The starting design is a 64-residue minibinder with three helices. It lays the first two against a mostly helical surface of its target, a four helix bundle protein from Lentisphaerota.

Starting binder: RRSRRRRERLEEILELLDELLNSNDPDLQEKAGSIFTDFLDDDISEDDLLDRLRKLEEELEAAN

Target: MPFRILLQERHQQRLAHGSRHKEAGGRFREGASGVQVEVRKFGNAKVRKFKTNKNMDNREFKLSLEKRTKAFAIAIVQFCIYLRKLNLPEALINQLLKAGTAIGSNYREANRAESKKDFIHKIGIVEKEASETEFWLEVIDESRILDKTASEELTPLLKESKELLALFTSISKNSKRKEEVREFESA

This is the structural model for those sequences.
Amino acid sequence: MPFRILLQERHQQRLAHGSRHKEAGGRFREGASGVQVEVRKFGNAKVRKFKTNKNMDNREFKLSLEKRTKAFAIAIVQFCIYLRKLNLPEALINQLLKAGTAIGSNYREANRAESKKDFIHKIGIVEKEASETEFWLEVIDESRILDKTASEELTPLLKESKELLALFTSISKNSKRKEEVREFESA
Amino acid sequence: RRSRRRRERLEEILELLDELLNSNDPDLQEKAGSIFTDFLDDDISEDDLLDRLRKLEEELEAAN
């Protein structure tokens, strides 16, 4: 039996099935998610303790998305290894492999951008790689060249590629708009 | 345990974004994307993002 890896659709299903007793519909209000001591000093006033920062900065979210895009890259690698066993054209497999793994590698670079304009540029690269990945997966799907097992593995890959494309398209579009507004208002 | 709950919150945010950004409602797509980008810029908190995304998801479900 093949060692196929089922893709990350389980995450979308898991959110609906959380076992929390408190509020199935209004879950969360997790306790402190990080501890930082805040100290404020007022002139001749009392020293007050810093409030523990319960709001996570966006860094943990960005790392979570890096993890998601890395998981997608791994799934693409495994899928491409299987496609080679099916004797699909090497040029097609290589294009999918390159684009599908580049999403995560370029997103890590975007998160380490040196400026907002640099970030926008790098996110545009991620968006292009996601778009190309979706294209190659669609070509493979619509060519009707896969057996049933490979088609079942493709389905969650294609779904994930569409979701990643939507995410990065949204980031790219809104980041550009916000930067254009900022530049107009400062003129 | 804290790490586990934190991962679950981050996963919920991603799931809501995936649902909203891939909906057939351009208005909800735009609202979700704008709120998300504000979060990435640190303009709103994670709690505020999650609350607003949940309300948008309720709107999507009511329309369907």

Binder Leu10, Ile13, Leu14, Phe36, Phe39 and Leu40 gather around target Phe61, while binder Leu17 and Leu21 meet target Leu167. At the edges, binder Asp18 pairs with target Arg68, and binder Asp38, Asp41 and Asp43 with target Lys178.

All structures and effects on binding here are computed, and none has been tested experimentally. Each mutant alters the binder and is compared with its parent, the best design so far.

## Mutant 1

Problem: What does Arg5Asn + Glu12Gln do to affinity for the target?

Solution: It leaves predicted affinity about the same. Neither helix 1 position holds a steady target contact before or after, which may explain why losing these charges is tolerated, although the pose shifts. The starting design remains the parent.

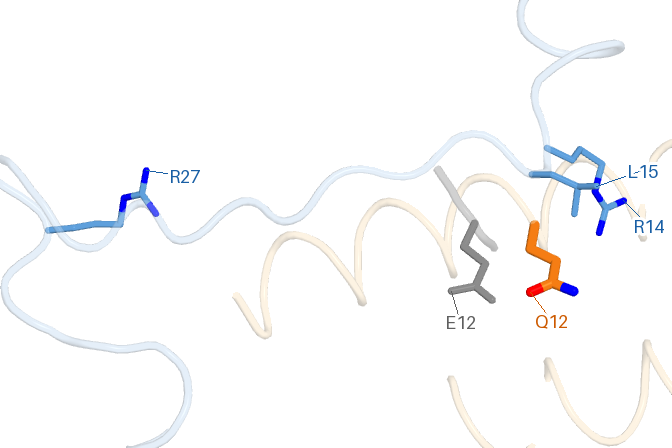
Glu12Gln is shown with target Arg14, Leu15 and Arg27, the old side chain in gray, the new in orange and target residues in blue. Dashes in these pictures mark polar contacts in a single prediction; the text counts only contacts that most of the models share.

## Mutant 2

Problem: How does Glu15Gln + Phe36Gly rate as a change to binding?

Solution: Neutral, by prediction, so the parent stays. Glycine in helix 2 gives up the ring's contacts with target Phe61, Leu167 and Ile171, and binder position 15 loses a faint contact with target Gln12. The pose shifts, moving binder Leu17 from target Leu167 to Phe61, which may compensate.

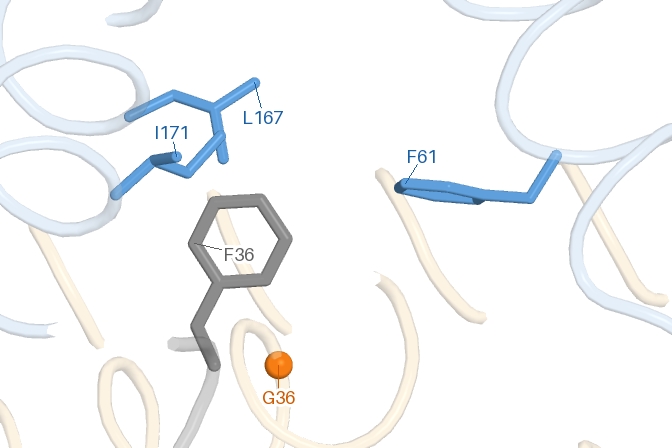
Phe36Gly is shown with target Phe61, Leu167 and Ile171.

## Mutant 3

Problem: Is complex formation favoured or disfavoured by Leu10Phe + Ile13Ala?

Solution: Strongly disfavoured in the model, so the pair is dropped. Both helix 1 positions still reach target Phe61, but the binder shifts: its Leu17 leaves target Leu167, and its Leu40 leaves target Phe61. Enlarging one side chain while shrinking its neighbour probably distorts the hydrophobic fit.

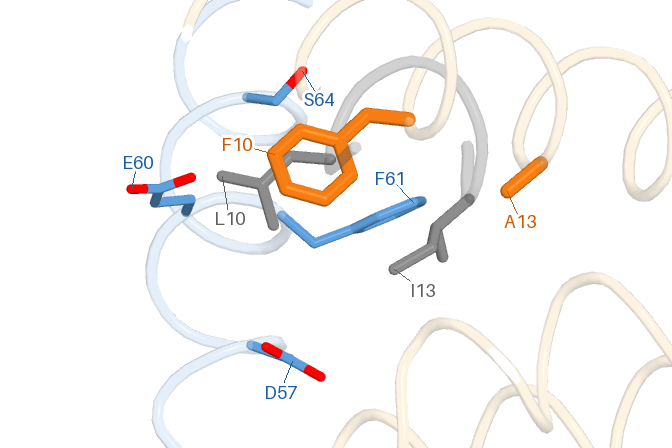
Leu10Phe + Ile13Ala is shown with target Asp57, Glu60, Phe61 and Ser64.

## Mutant 4

Problem: How is binding affected by Asp18Ala + Leu40Met?

Solution: Very negatively, by prediction, and the parent stands. Alanine removes a likely repulsion from target Glu163, but also the salt bridge to target Arg68. Binder Met40 loses target Ile171, and its backbone hydrogen bond moves from target Asn58 to Lys62 as the pose shifts. Either mutation could be responsible.

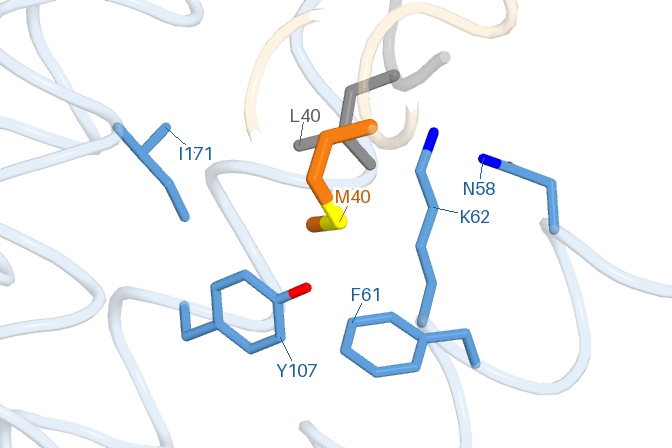
Leu40Met is shown with target Asn58, Phe61, Lys62, Tyr107 and Ile171.

## Mutant 5

Problem: Consider Glu15Asn + Leu17Lys. Does it raise, lower or preserve binding?

Solution: It sharply lowers predicted binding and is discarded. The mutant cannot be placed reliably on the target. In the parent, binder Glu15 only grazes the target, whereas binder Leu17 rests against target Leu167, so putting a charge into that hydrophobic contact is the likelier cause.

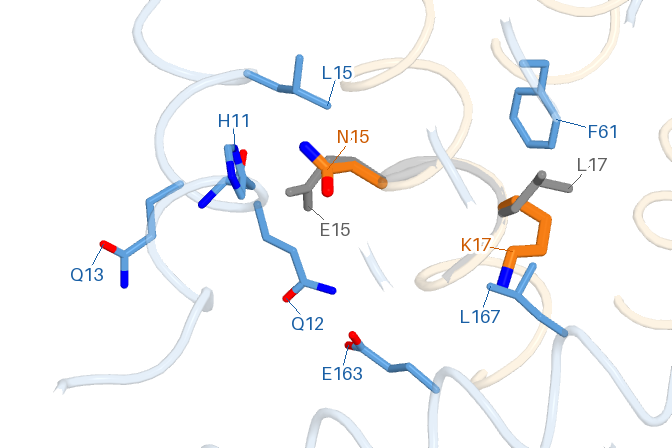
Glu15Asn + Leu17Lys is laid onto the parent's pose, with target residues including Gln12, Phe61 and Leu167.

## Mutant 6

Problem: What does Arg9Gly + Glu15Arg do to affinity?

Solution: It greatly lowers predicted affinity, and the parent stays. The contacts do not explain this: only the faint touch between binder Glu15 and target Gln12 disappears, and neither new residue engages the target steadily. Glycine might destabilise helix 1, or the charge reversal might matter.

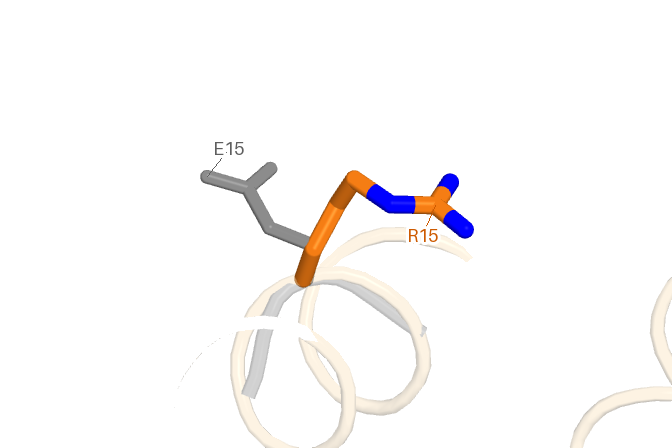
Glu15Arg is shown with the parent laid onto the new pose and no target residue near enough to draw.

## Mutant 7

Problem: How does Phe36Glu + Phe39Trp rate as a change to binding?

Solution: Very harmful, by prediction, so neither is kept. No dependable pose emerges. Both original rings lie against target Phe61, and binder Phe39 also makes a backbone hydrogen bond to target Asn58. Since mutant 2 tolerates losing the ring at binder position 36, a charge there or extra bulk at 39 is the more plausible trouble.

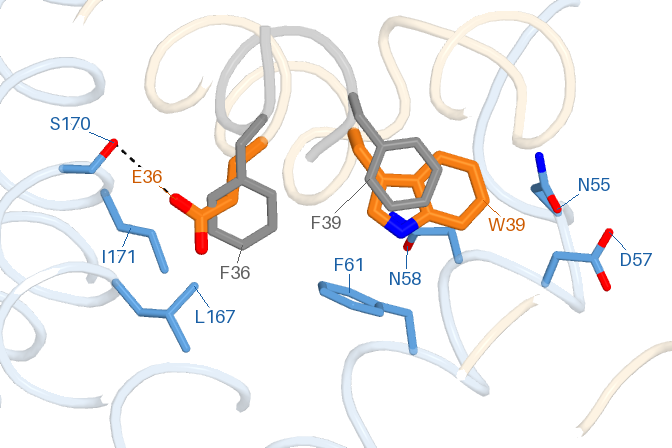
Phe36Glu + Phe39Trp is shown with target residues including Asn58, Phe61, Leu167 and Ile171.

## Mutant 8

Problem: Is complex formation favoured or disfavoured by Leu14Ile + Glu15Tyr?

Solution: Heavily disfavoured in the model, leaving the parent in place. Binder Ile14 still meets target Phe61 and binder Tyr15 finds no lasting partner, but the pose shifts and binder Leu17 loses target Leu167. Isoleucine's branch near the backbone may disturb the fit, though the tyrosine cannot be excluded.

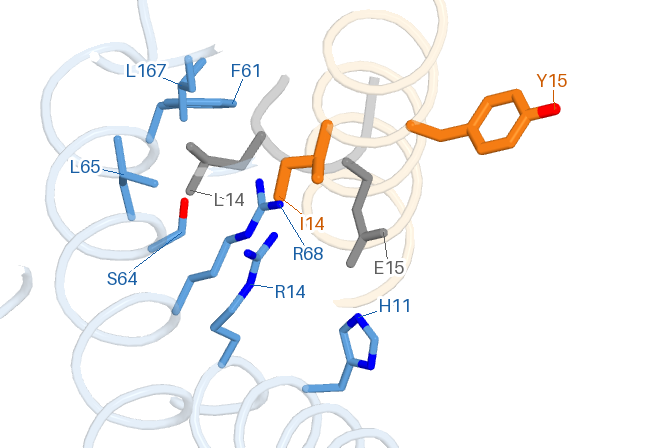
Leu14Ile + Glu15Tyr is shown with target residues including Phe61, Ser64, Leu65 and Leu167.

## Mutant 9

Problem: How is binding affected by Leu17Lys + Asp42Glu?

Solution: Predicted binding suffers badly, and the pair is dropped. The model finds no trustworthy placement. In the parent, binder Leu17 contacts target Leu167, and binder Asp42, in a loop, hydrogen-bonds to target Asn58. The resemblance to mutant 5 points to the lysine, although it is never tested alone.

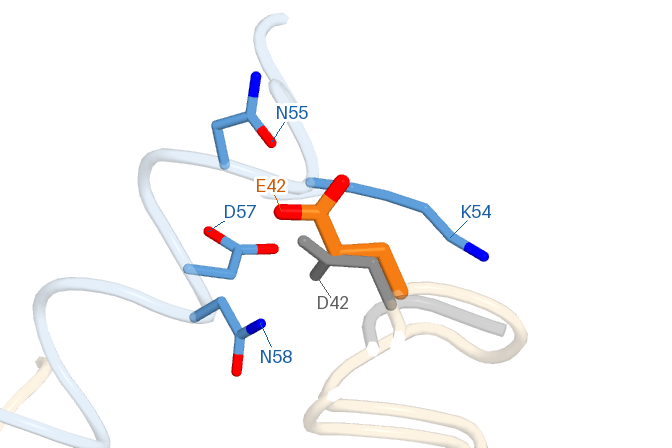
Asp42Glu is shown with target Lys54, Asn55, Asp57 and Asn58.

## Mutant 10

Problem: Consider Leu40Phe + Arg54Gln. Does it raise, lower or preserve binding?

Solution: It lowers predicted binding, so the parent stays. Binder Phe40 additionally reaches target Tyr107 and Phe119, and new backbone hydrogen bonds join it to target Lys62 and binder Gly33 to target Asn174. However, binder Phe39 loses its backbone bond to target Asn58. Binder position 54, in helix 3, has no steady contact either way. The larger ring may gain its contacts at the expense of neighbouring geometry.

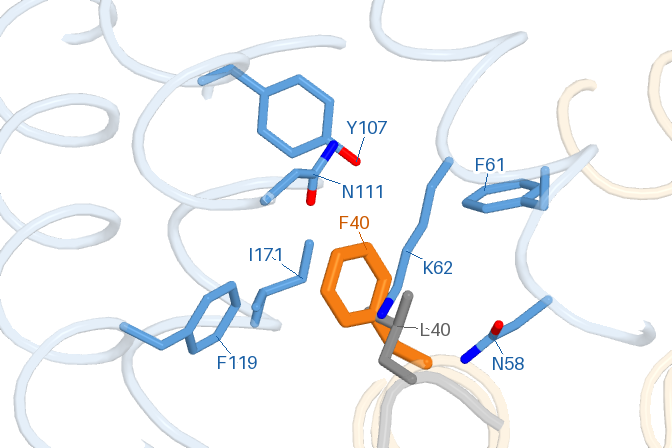
Leu40Phe is shown with target residues including Asn58, Lys62, Tyr107 and Phe119.

## Mutant 11

Problem: What does Leu10Asp + Glu46Asp do to affinity?

Solution: Predicted affinity hardly changes, and the parent is retained. In a shifted pose, binder Asp10 leaves target Glu60, keeps target Phe61 and hydrogen-bonds to target Ser64. Binder position 46, previously unengaged, now meets the like-charged target Asp57. Gains and costs may roughly cancel.

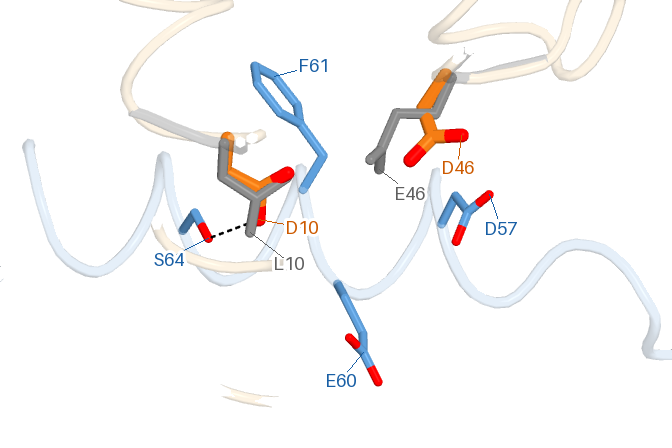
Leu10Asp + Glu46Asp is shown with target Asp57, Glu60, Phe61 and Ser64, the parent laid onto the new pose.

## Mutant 12

Problem: How does Arg6Met + Asp47Gly rate as a change to binding?

Solution: Neutral in the model, so it is not adopted. Binder Met6 settles against target Glu60, which the arginine only brushes, while binder position 47 stays unengaged. A shift brings binder Glu15 to target Arg14 and binder Asp42 to target Lys54. These peripheral contacts apparently add little overall.

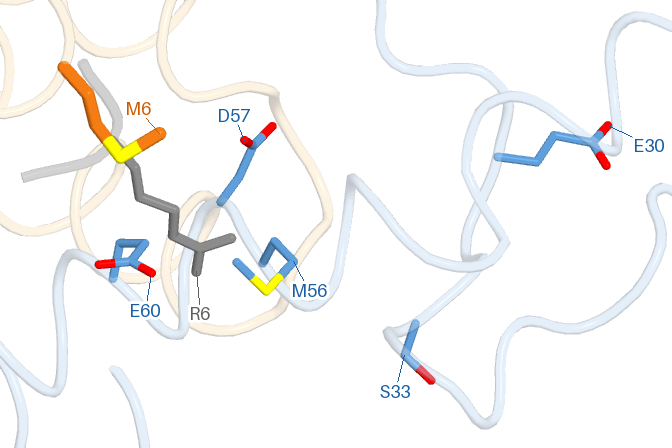
Arg6Met is shown with target residues including Met56, Asp57 and Glu60.

## Mutant 13

Problem: Is complex formation favoured or disfavoured by Gly33Phe + Asp41Tyr?

Solution: Strongly disfavoured, by prediction, and the parent stands. The mutant's pose is uncertain. Tyrosine cannot reproduce the salt bridges from binder Asp41 to target Lys116 and Lys178, and phenylalanine may crowd the spot where binder Gly33 skims target Ser170 and Asn174. The two effects cannot be separated.

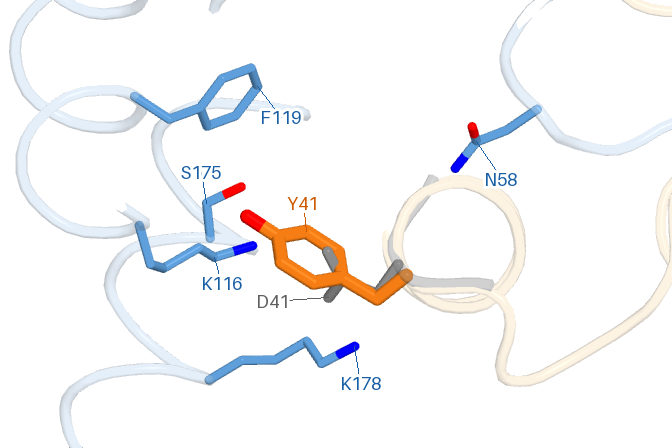
Asp41Tyr is laid onto the parent's pose, with target residues including Lys116, Phe119 and Lys178.

## Mutant 14

Problem: How is binding affected by Glu12Tyr + Asn22Trp?

Solution: Very negatively in the model, so both are discarded. Binder position 12 still lacks a steady partner. Binder Trp22 leans on target Lys162, where asparagine makes only glancing contact, but the pose shifts and binder Leu40 loses target Phe61. Bulk at the edge may lever the binder away from central contacts.

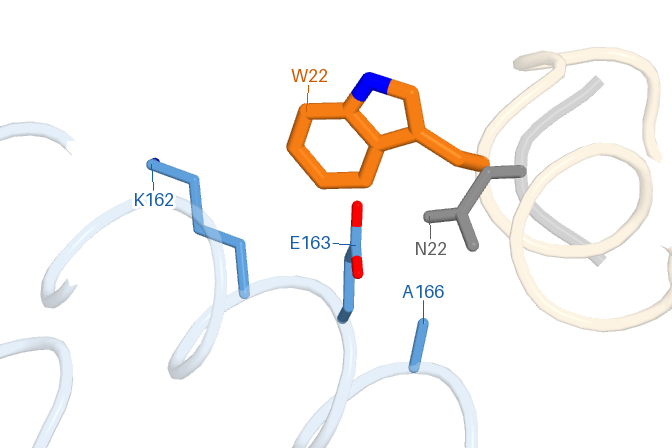
Asn22Trp is shown with target Lys162, Glu163 and Ala166.

## Mutant 15

Problem: Consider Ser34Thr + Thr37Val. Does it raise, lower or preserve binding?

Solution: It raises predicted binding, and this mutant becomes the parent. In helix 2, binder position 34 still brushes target Asn174 and Arg177, and binder position 37 still rests on target Asn174. The pose shifts, bringing binder Glu30 against target Arg177. Valine replaces a hydroxyl with a methyl and threonine adds a methyl, which may improve the fit, but neither is tested alone.

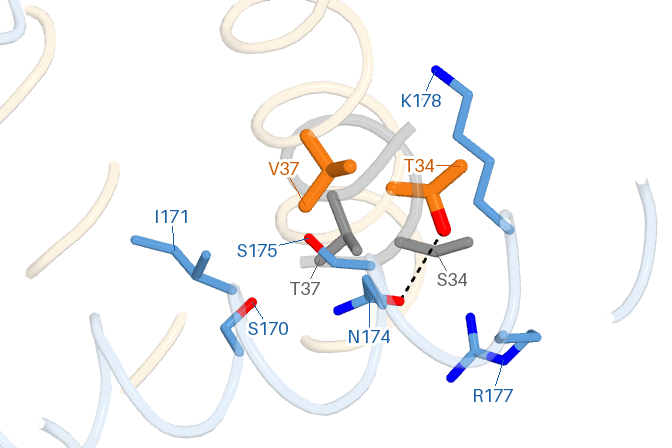
Ser34Thr + Thr37Val is shown with target residues including Asn174, Ser175 and Arg177.

## Mutant 16

Problem: What does Glu30Asp + Phe36Leu do to affinity?

Solution: It raises predicted affinity, and both mutations are carried forward. The shorter acid at binder position 30 switches its salt bridge from target Arg177 to Lys173. Binder Leu36 keeps target Phe61 and Ile171 but releases target Leu167. As the pose shifts, binder Leu17 gains target Phe61 and binder Asp42 gains target Asn55. The smaller hydrophobic residue may let its neighbours settle closer, though the new salt bridge could matter as much.

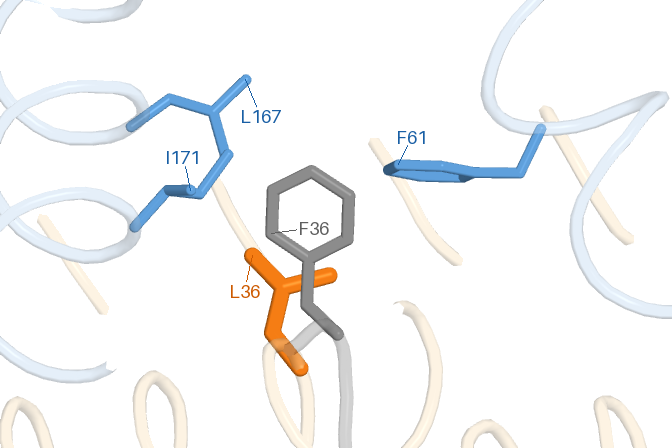
Phe36Leu is shown with target Phe61, Leu167 and Ile171.

## Mutant 17

Problem: How does Leu10Met + Thr34Ile rate as a change to binding?

Solution: Neutral, by prediction, so mutant 16 remains the parent. Binder Met10 keeps target Glu60 and Phe61, while binder Ile34 loses the hydrogen bond that threonine makes to target Asn174 in this parent. With a shift in pose, binder Phe39 loses its backbone bond to target Asn58, and binder Leu40 leaves target Lys62. The contacts do not explain why these losses cost so little.

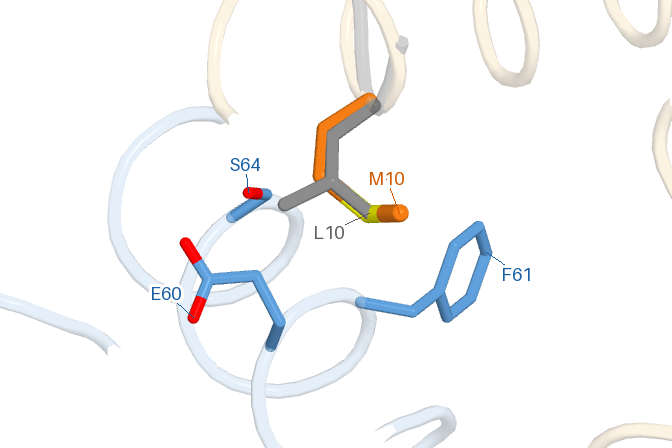
Leu10Met is shown with target Glu60, Phe61 and Ser64, the parent laid onto the new pose.

## The final design

The best design is mutant 16, which carries Glu30Asp + Ser34Thr + Phe36Leu + Thr37Val. It is predicted to bind far better than the start, with a confidently modelled interface.

Final binder: RRSRRRRERLEEILELLDELLNSNDPDLQDKAGTILVDFLDDDISEDDLLDRLRKLEEELEAAN

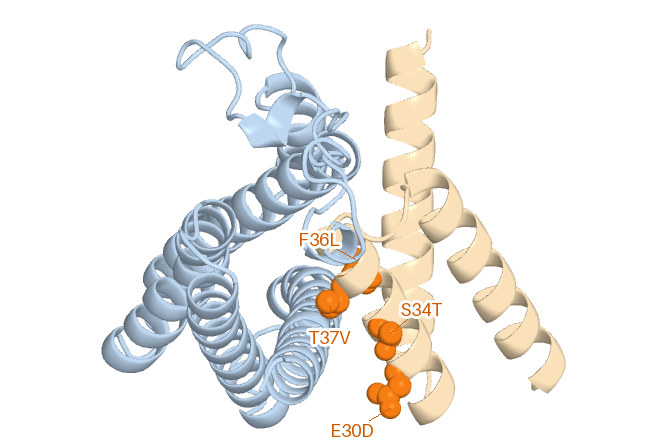
The final complex is shown with the target in pale blue, the binder in pale orange and side chains changed from the start as orange spheres.

The predictions favour a hydrophobic face over target Phe61, Leu167 and Ile171, supplied by binder Ile13, Leu14, Leu17, Leu21, Leu36, Phe39 and Leu40. Fit appears to matter more than size: binder position 36 needs no ring, and mutants replacing binder Leu40 with methionine or phenylalanine fare worse. Binder position 10 is more permissive, accepting aspartate or methionine in the pairs tried.

Around that face, they favour acids opposite the target's basic residues: binder Asp18 for target Arg68, binder Asp30 for target Lys173, binder Asp41 for target Lys116, and binder Asp38, Asp41 and Asp43 for target Lys178. The best model also sets the compact binder Thr34 and Val37 against target Asn174, and hydrogen-bonds to target Asn58 through binder Phe39, Leu40 and Asp42.

In the binder, the predictions argue against lysine at 17, glutamate at 36, removing the acids at 18 and 41, reshaping 13 or 14, and adding aromatic bulk at 22, 33 or 39. Because every mutation comes paired with another, each of these cautions remains an inference.